Scientist: The target is a TetR family transcriptional regulator from Eubacteriales.

Target sequence: MVEIFTKEKFLEEGKKEFLVKGYKETSLRQICKNLGLTLGAFYGYFSGKEDLFDAIVSKSAKELFDFYTRCHKDYMEQDPKAQFDHIGDISSTELQTMVDYMYRYYDEFKLVFCRSSGTKYEFYLEQFIVIEVAATRQFLDLMEANGFMTAEIDDQLSHNLASMLFKGLIEIFEHDMPYEQAAKYVHKLGLFYTAGWMKLFEG

Starting minibinder: SGEKERKKKRAEKKIKKFLKETDGDKELLEKGFKEAVKLLLESKSREELMEMLNKYAEKVYEKYSDKLSEDDIEKLDGIFFVNLV

All structures and binding effects here are computed, not measured.

What do the binder swaps Asp25Asn, Asn54Asp and Phe81Tyr do as a first step?

Colleague: Predicted affinity holds about level, so the parent sequence stays. On helix 3, Asp54 keeps the hydrogen bond to the target's Gly40 backbone and adds one to Thr38. On helix 4, Tyr81 rests against target Leu39, Gly40 and Tyr43, as phenylalanine does. Loop position 25 makes no lasting contact either way.

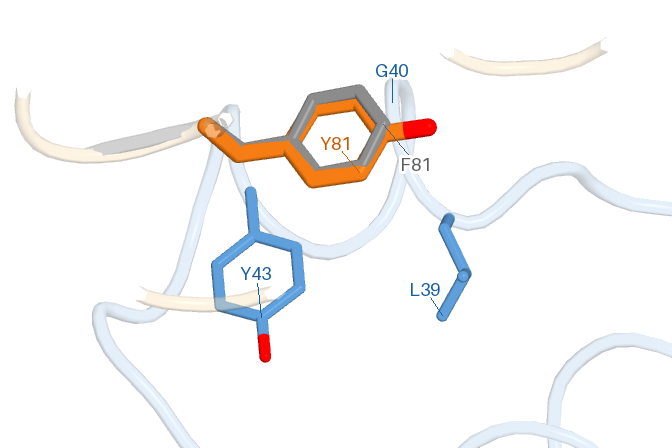
Phe81Tyr, with the old side chain gray, the new one orange, and target Leu39, Gly40 and Tyr43 blue. Only one of the repeated predictions is pictured each time, with dashes for its possible hydrogen bonds; some don't hold up in repeat predictions, and the text doesn't count them.

Scientist: What about Lys34Asp, Asn54Asp and Tyr56His?

Colleague: Predicted affinity rises, and this becomes the parent sequence. Asp54 again adds a hydrogen bond to target Thr38, while positions 34 and 56 have no stable target contact before or after. That bond also appears in the previous step, so contacts alone don't explain the gain.

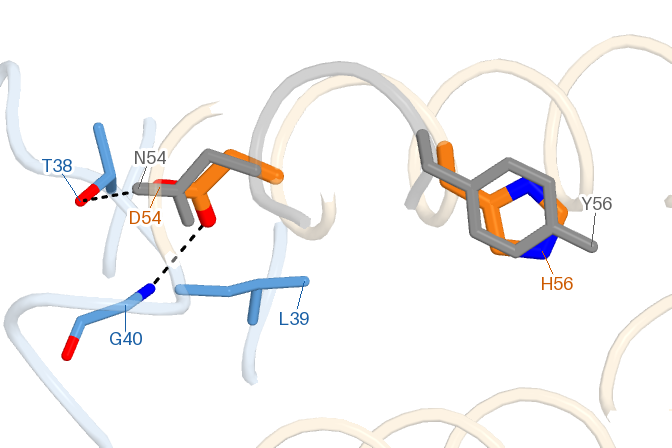
Asn54Asp and Tyr56His, shown with target Thr38, Leu39 and Gly40.

Scientist: And Ala57Arg, Glu74Gln and Asp77Lys?

Colleague: Predicted affinity falls sharply, with no reliable bound arrangement. In the parent sequence, Ala57 makes a backbone hydrogen bond with target Arg29, while Glu74 and Asp77 form salt bridges with target Lys49 and Arg29, respectively. Removing acids and adding positive charges probably suits this basic patch poorly.

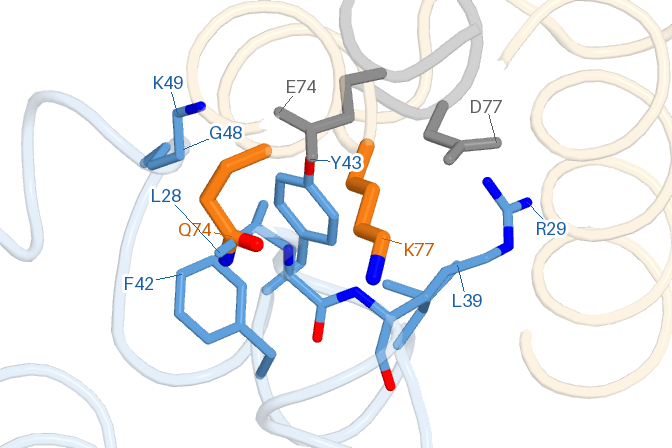
Glu74Gln and Asp77Lys, overlaid on the parent's pose, with target Leu28, Arg29 and Lys49.

Scientist: How does Glu74Thr fare alone?

Colleague: It brings a large fall in predicted affinity. Glutamate lies against target Leu28, hydrogen-bonds to its backbone and pairs with Lys49. Threonine only grazes target Tyr43 and Lys49, apparently lacking the necessary reach and charge.

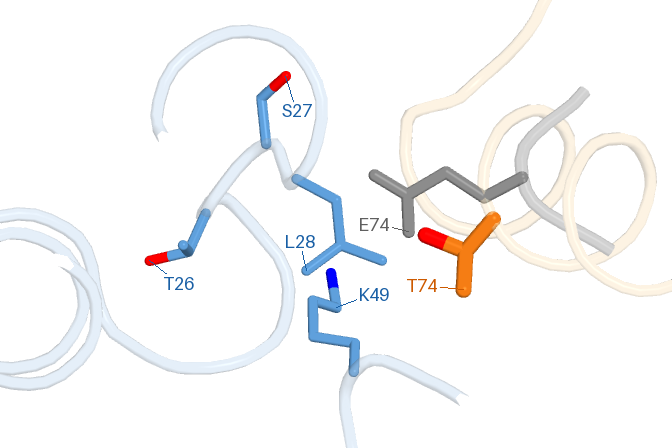
Glu74Thr beside target Thr26, Ser27, Leu28 and Lys49.

Scientist: What happens with Glu58Trp, Gly78Arg and Phe81Tyr?

Colleague: Predicted affinity falls steeply, and the binder's placement is uncertain. Tryptophan cannot replace Glu58's salt bridge to target Arg29, and arginine may crowd the spot where Gly78 skims target Tyr43. This step doesn't separate the swaps' effects.

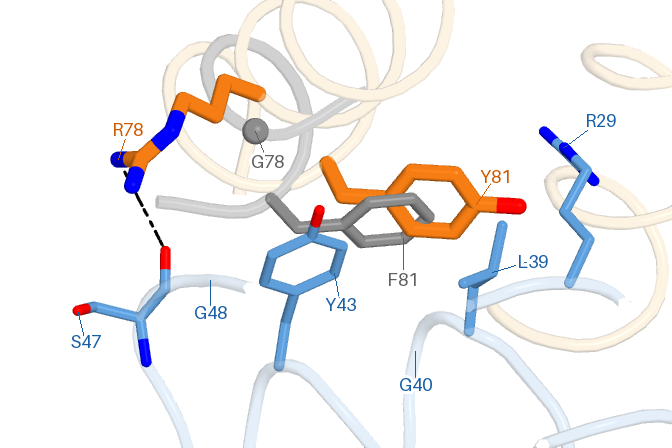
Phe81Tyr and Gly78Arg with target Arg29, Leu39, Tyr43 and Ser47.

Scientist: And Ala57Lys by itself?

Colleague: Predicted affinity falls far, leaving no convincing complex. Ala57 is close enough to target Arg29 for a backbone hydrogen bond, so a long, positive side chain could cause crowding, repulsion or both.

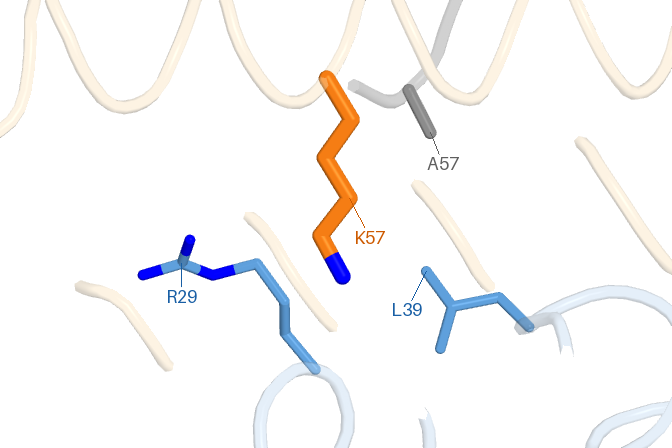
Ala57Lys near target Arg29 and Leu39.

Scientist: What comes of Lys26Gln, Asp54Glu and Asp77Phe?

Colleague: Predicted affinity barely moves, and the parent sequence is kept. Glu54 trades the hydrogen bond to target Thr38 for one to the Leu39 backbone. Phe77 gives up the target Arg29 salt bridge and Leu39 packing, merely brushing Tyr43. Binder Ala57 loses its bond to target Arg29 and binder Val82 its contact with target Tyr43, but binder Glu74 gains a backbone hydrogen bond with that tyrosine. Position 26 stays out of contact. Gains may offset losses.

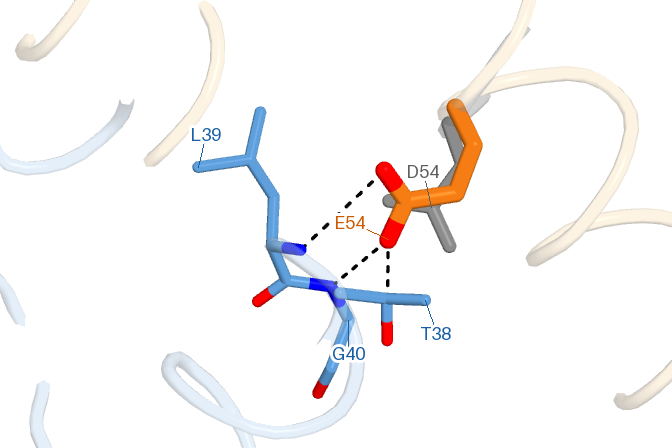
Asp54Glu beside target Thr38, Leu39 and Gly40.

Scientist: How about Asp54Gln, Glu74Asn and Asp77Trp?

Colleague: There is a steep fall in predicted affinity, with no dependable placement. Every swap removes an interface acid, including partners of target Lys49 and Arg29. Shortening and neutralizing Glu74 may be enough, as Glu74Thr suggests.

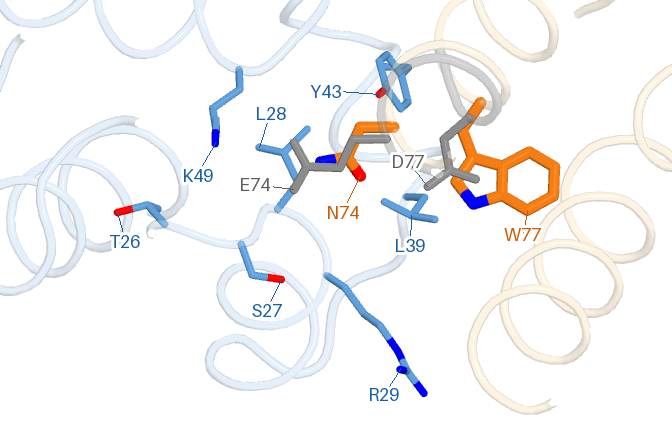
Glu74Asn and Asp77Trp with target Leu28, Arg29, Tyr43 and Lys49.

Scientist: And Glu58Ile, Tyr61Phe and Glu74Phe?

Colleague: Predicted affinity falls heavily, and no trustworthy bound structure emerges. Phe61 could in principle lie against target Arg29 as tyrosine does, but hydrophobic residues at 58 and 74 cannot form the salt bridges to target Arg29 and Lys49. That loss is a likely cause.

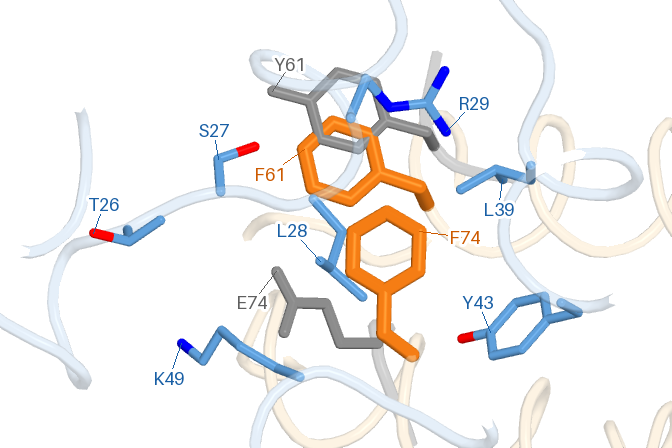
Glu74Phe and Tyr61Phe with target Leu28, Arg29 and Lys49.

Scientist: What does Met50Phe do?

Colleague: Predicted affinity falls. Both side chains sit against target Gly40, so the contacts give no clear reason. Perhaps a rigid ring fits less well against the backbone that glycine leaves exposed.

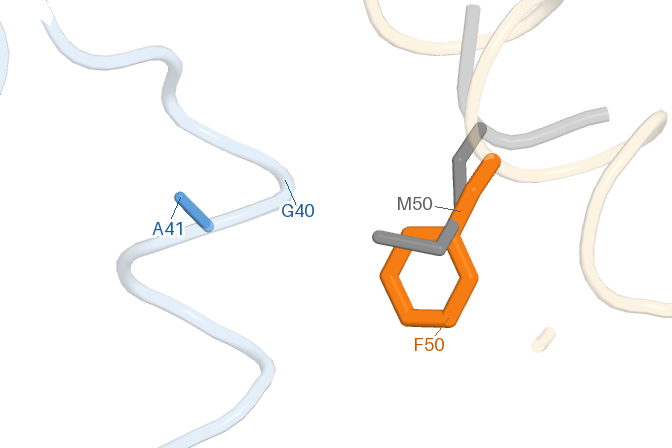
Met50Phe next to target Gly40 and Ala41.

Scientist: What does Phe80Ile do?

Colleague: This time predicted affinity rises, and Ile80 joins the parent sequence. Neither residue touches the target consistently from this helix 4 position, leaving the gain unexplained by contacts.

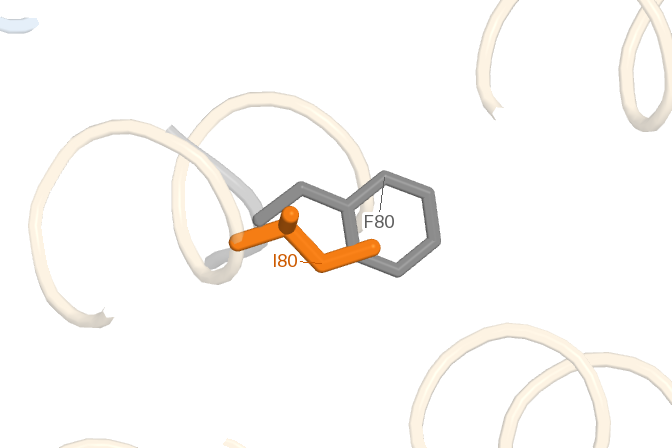
Phe80Ile, with no target residue near enough to draw.

Scientist: What about Asp54Arg, Tyr61Glu and Asp71Ser?

Colleague: Predicted affinity falls a long way, and the binder cannot be placed reliably. In the parent sequence, Asp54 hydrogen-bonds to target Thr38 and Gly40, Tyr61 leans on target Arg29, and Asp71 has no regular partner. Bulky arginine cannot accept hydrogen bonds as aspartate does, making it a plausible cause, though it isn't isolated.

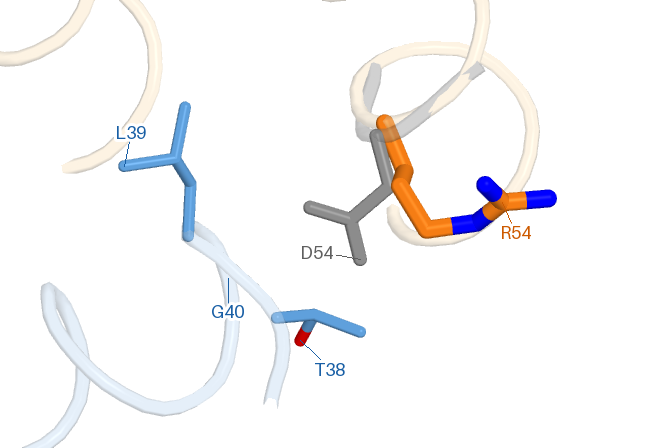
Asp54Arg with target Thr38, Leu39 and Gly40.

Scientist: And Met50Val, Tyr61Glu and Phe81Tyr?

Colleague: Predicted affinity rises, and all three enter the parent sequence. Glu61 replaces tyrosine's packing on target Arg29 with salt bridges to Arg29 and Lys33. Binder Ile73 now lies against that arginine, while binder Glu58 loses its bridge to it. Val50 and Tyr81 keep their predecessors' contacts. The new charge pairing may help, but no swap can be credited alone. Glu61 by itself now seems unlikely to explain the previous step.

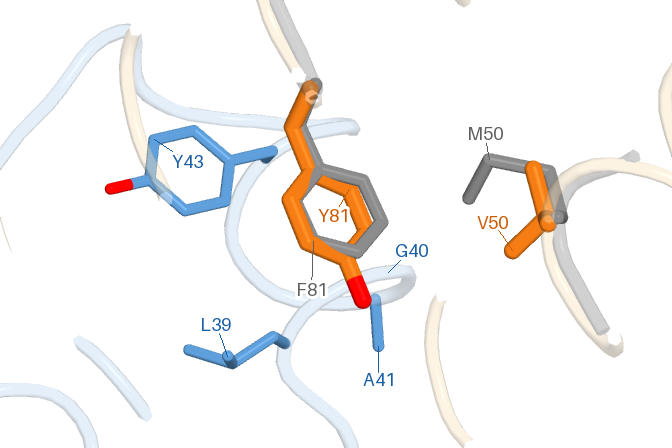
Phe81Tyr and Met50Val with target Leu39, Gly40, Ala41 and Tyr43.

Scientist: How do Ala57Tyr, Asp77Phe and Val82Arg fare?

Colleague: The fall in predicted affinity is large. Tyr57 meets target Leu39 in place of the backbone bond with Arg29, and Phe77 loses the Arg29 salt bridge, scarcely reaching target Tyr43. Arg82 keeps valine's packing on target Tyr43 and Ser47 and adds a hydrogen bond to the Tyr43 backbone. However, binder Val50 and Asp54 lose hold of target Gly40 and Thr38, respectively, suggesting that bulk at 57 displaces helix 3.

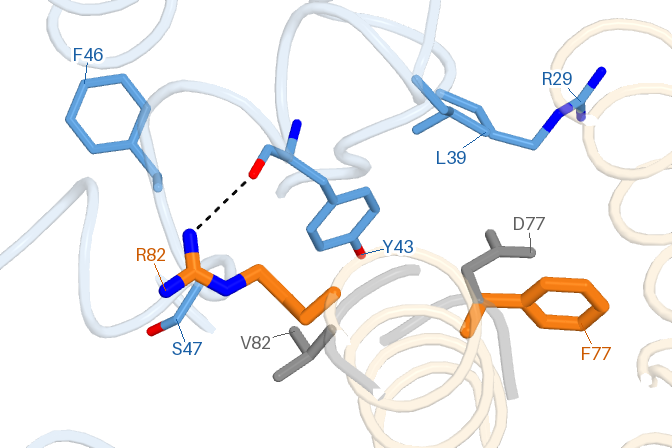
Val82Arg and Asp77Phe with target Arg29, Leu39, Tyr43 and Ser47.

Scientist: What happens with Glu74Asp?

Colleague: Predicted affinity falls. Aspartate retains the target Lys49 salt bridge and Leu28 packing, but loses the Leu28 backbone bond and the packing against Lys49. Binder Asp77 and Gly78 gain contacts with target Tyr43, while binder Val50 leaves target Gly40. Glutamate's length seems to matter as well as its charge.

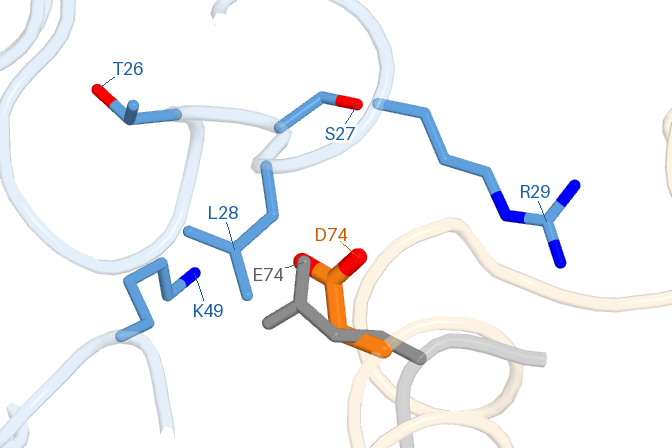
Glu74Asp beside target Leu28, Arg29 and Lys49.

Scientist: And Glu61Arg, Ile73Thr and Glu74Leu?

Colleague: Predicted affinity falls sharply. Arg61 replaces salt bridges with a like charge beside target Arg29, and Thr73 hydrogen-bonds to that arginine where isoleucine packs. Leu74 touches target Leu28 and Arg29 but lacks the backbone bond and the Lys49 bridge. Poorer charge matching is the probable reason.

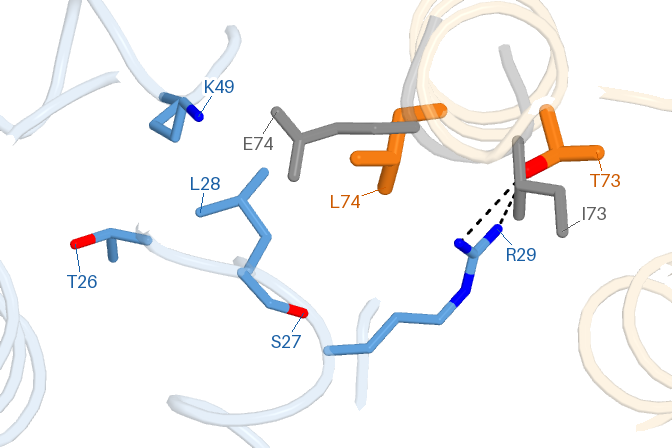
Glu74Leu and Ile73Thr with target Ser27, Leu28, Arg29 and Lys49.

Scientist: Which design is best overall?

Colleague: The one carrying Lys34Asp, Met50Val, Asn54Asp, Tyr56His, Tyr61Glu, Phe80Ile and Phe81Tyr. Its predicted affinity is far above the starting design's, and its interface is modeled with confidence.

Final sequence: SGEKERKKKRAEKKIKKFLKETDGDKELLEKGFDEAVKLLLESKSREELVEMLDKHAEKVEEKYSDKLSEDDIEKLDGIIYVNLV

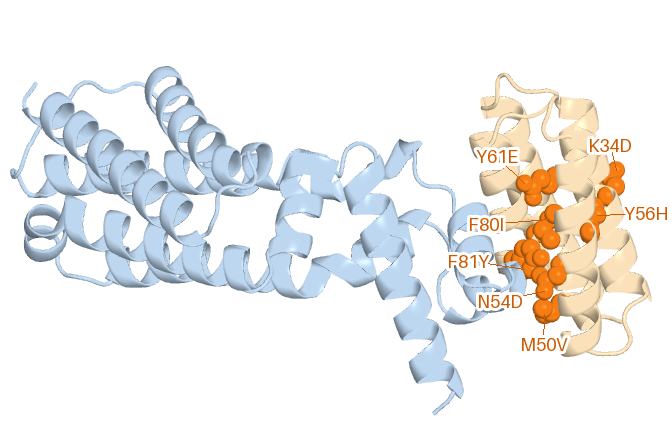
The whole final complex, with the target pale blue, the binder pale orange, and side chains that differ from the start as orange spheres.

Scientist: So what does this target want from a binder?

Colleague: The predictions favor acids on helices 3 and 4 facing target Arg29, Lys33 and Lys49. Binder Glu74 has the clearest support, reaching both target Lys49 and the Leu28 backbone. Binder Glu61 and Asp77 pair with target Arg29, although one combination tolerates losing Asp77. At binder position 54, they favor a hydrogen-bond acceptor such as aspartate facing target Thr38 and Gly40, and at 57, a small alanine.

Hydrophobic and aromatic side chains complete the modeled interface: binder Val50 on target Gly40, Ile73 on target Arg29, a ring at 81 over target Leu39, Gly40 and Tyr43, and Val82 on target Tyr43 and Ser47. The predictions argue against shortening or neutralizing Glu74, putting phenylalanine at 50, or placing long, positive side chains near target Arg29.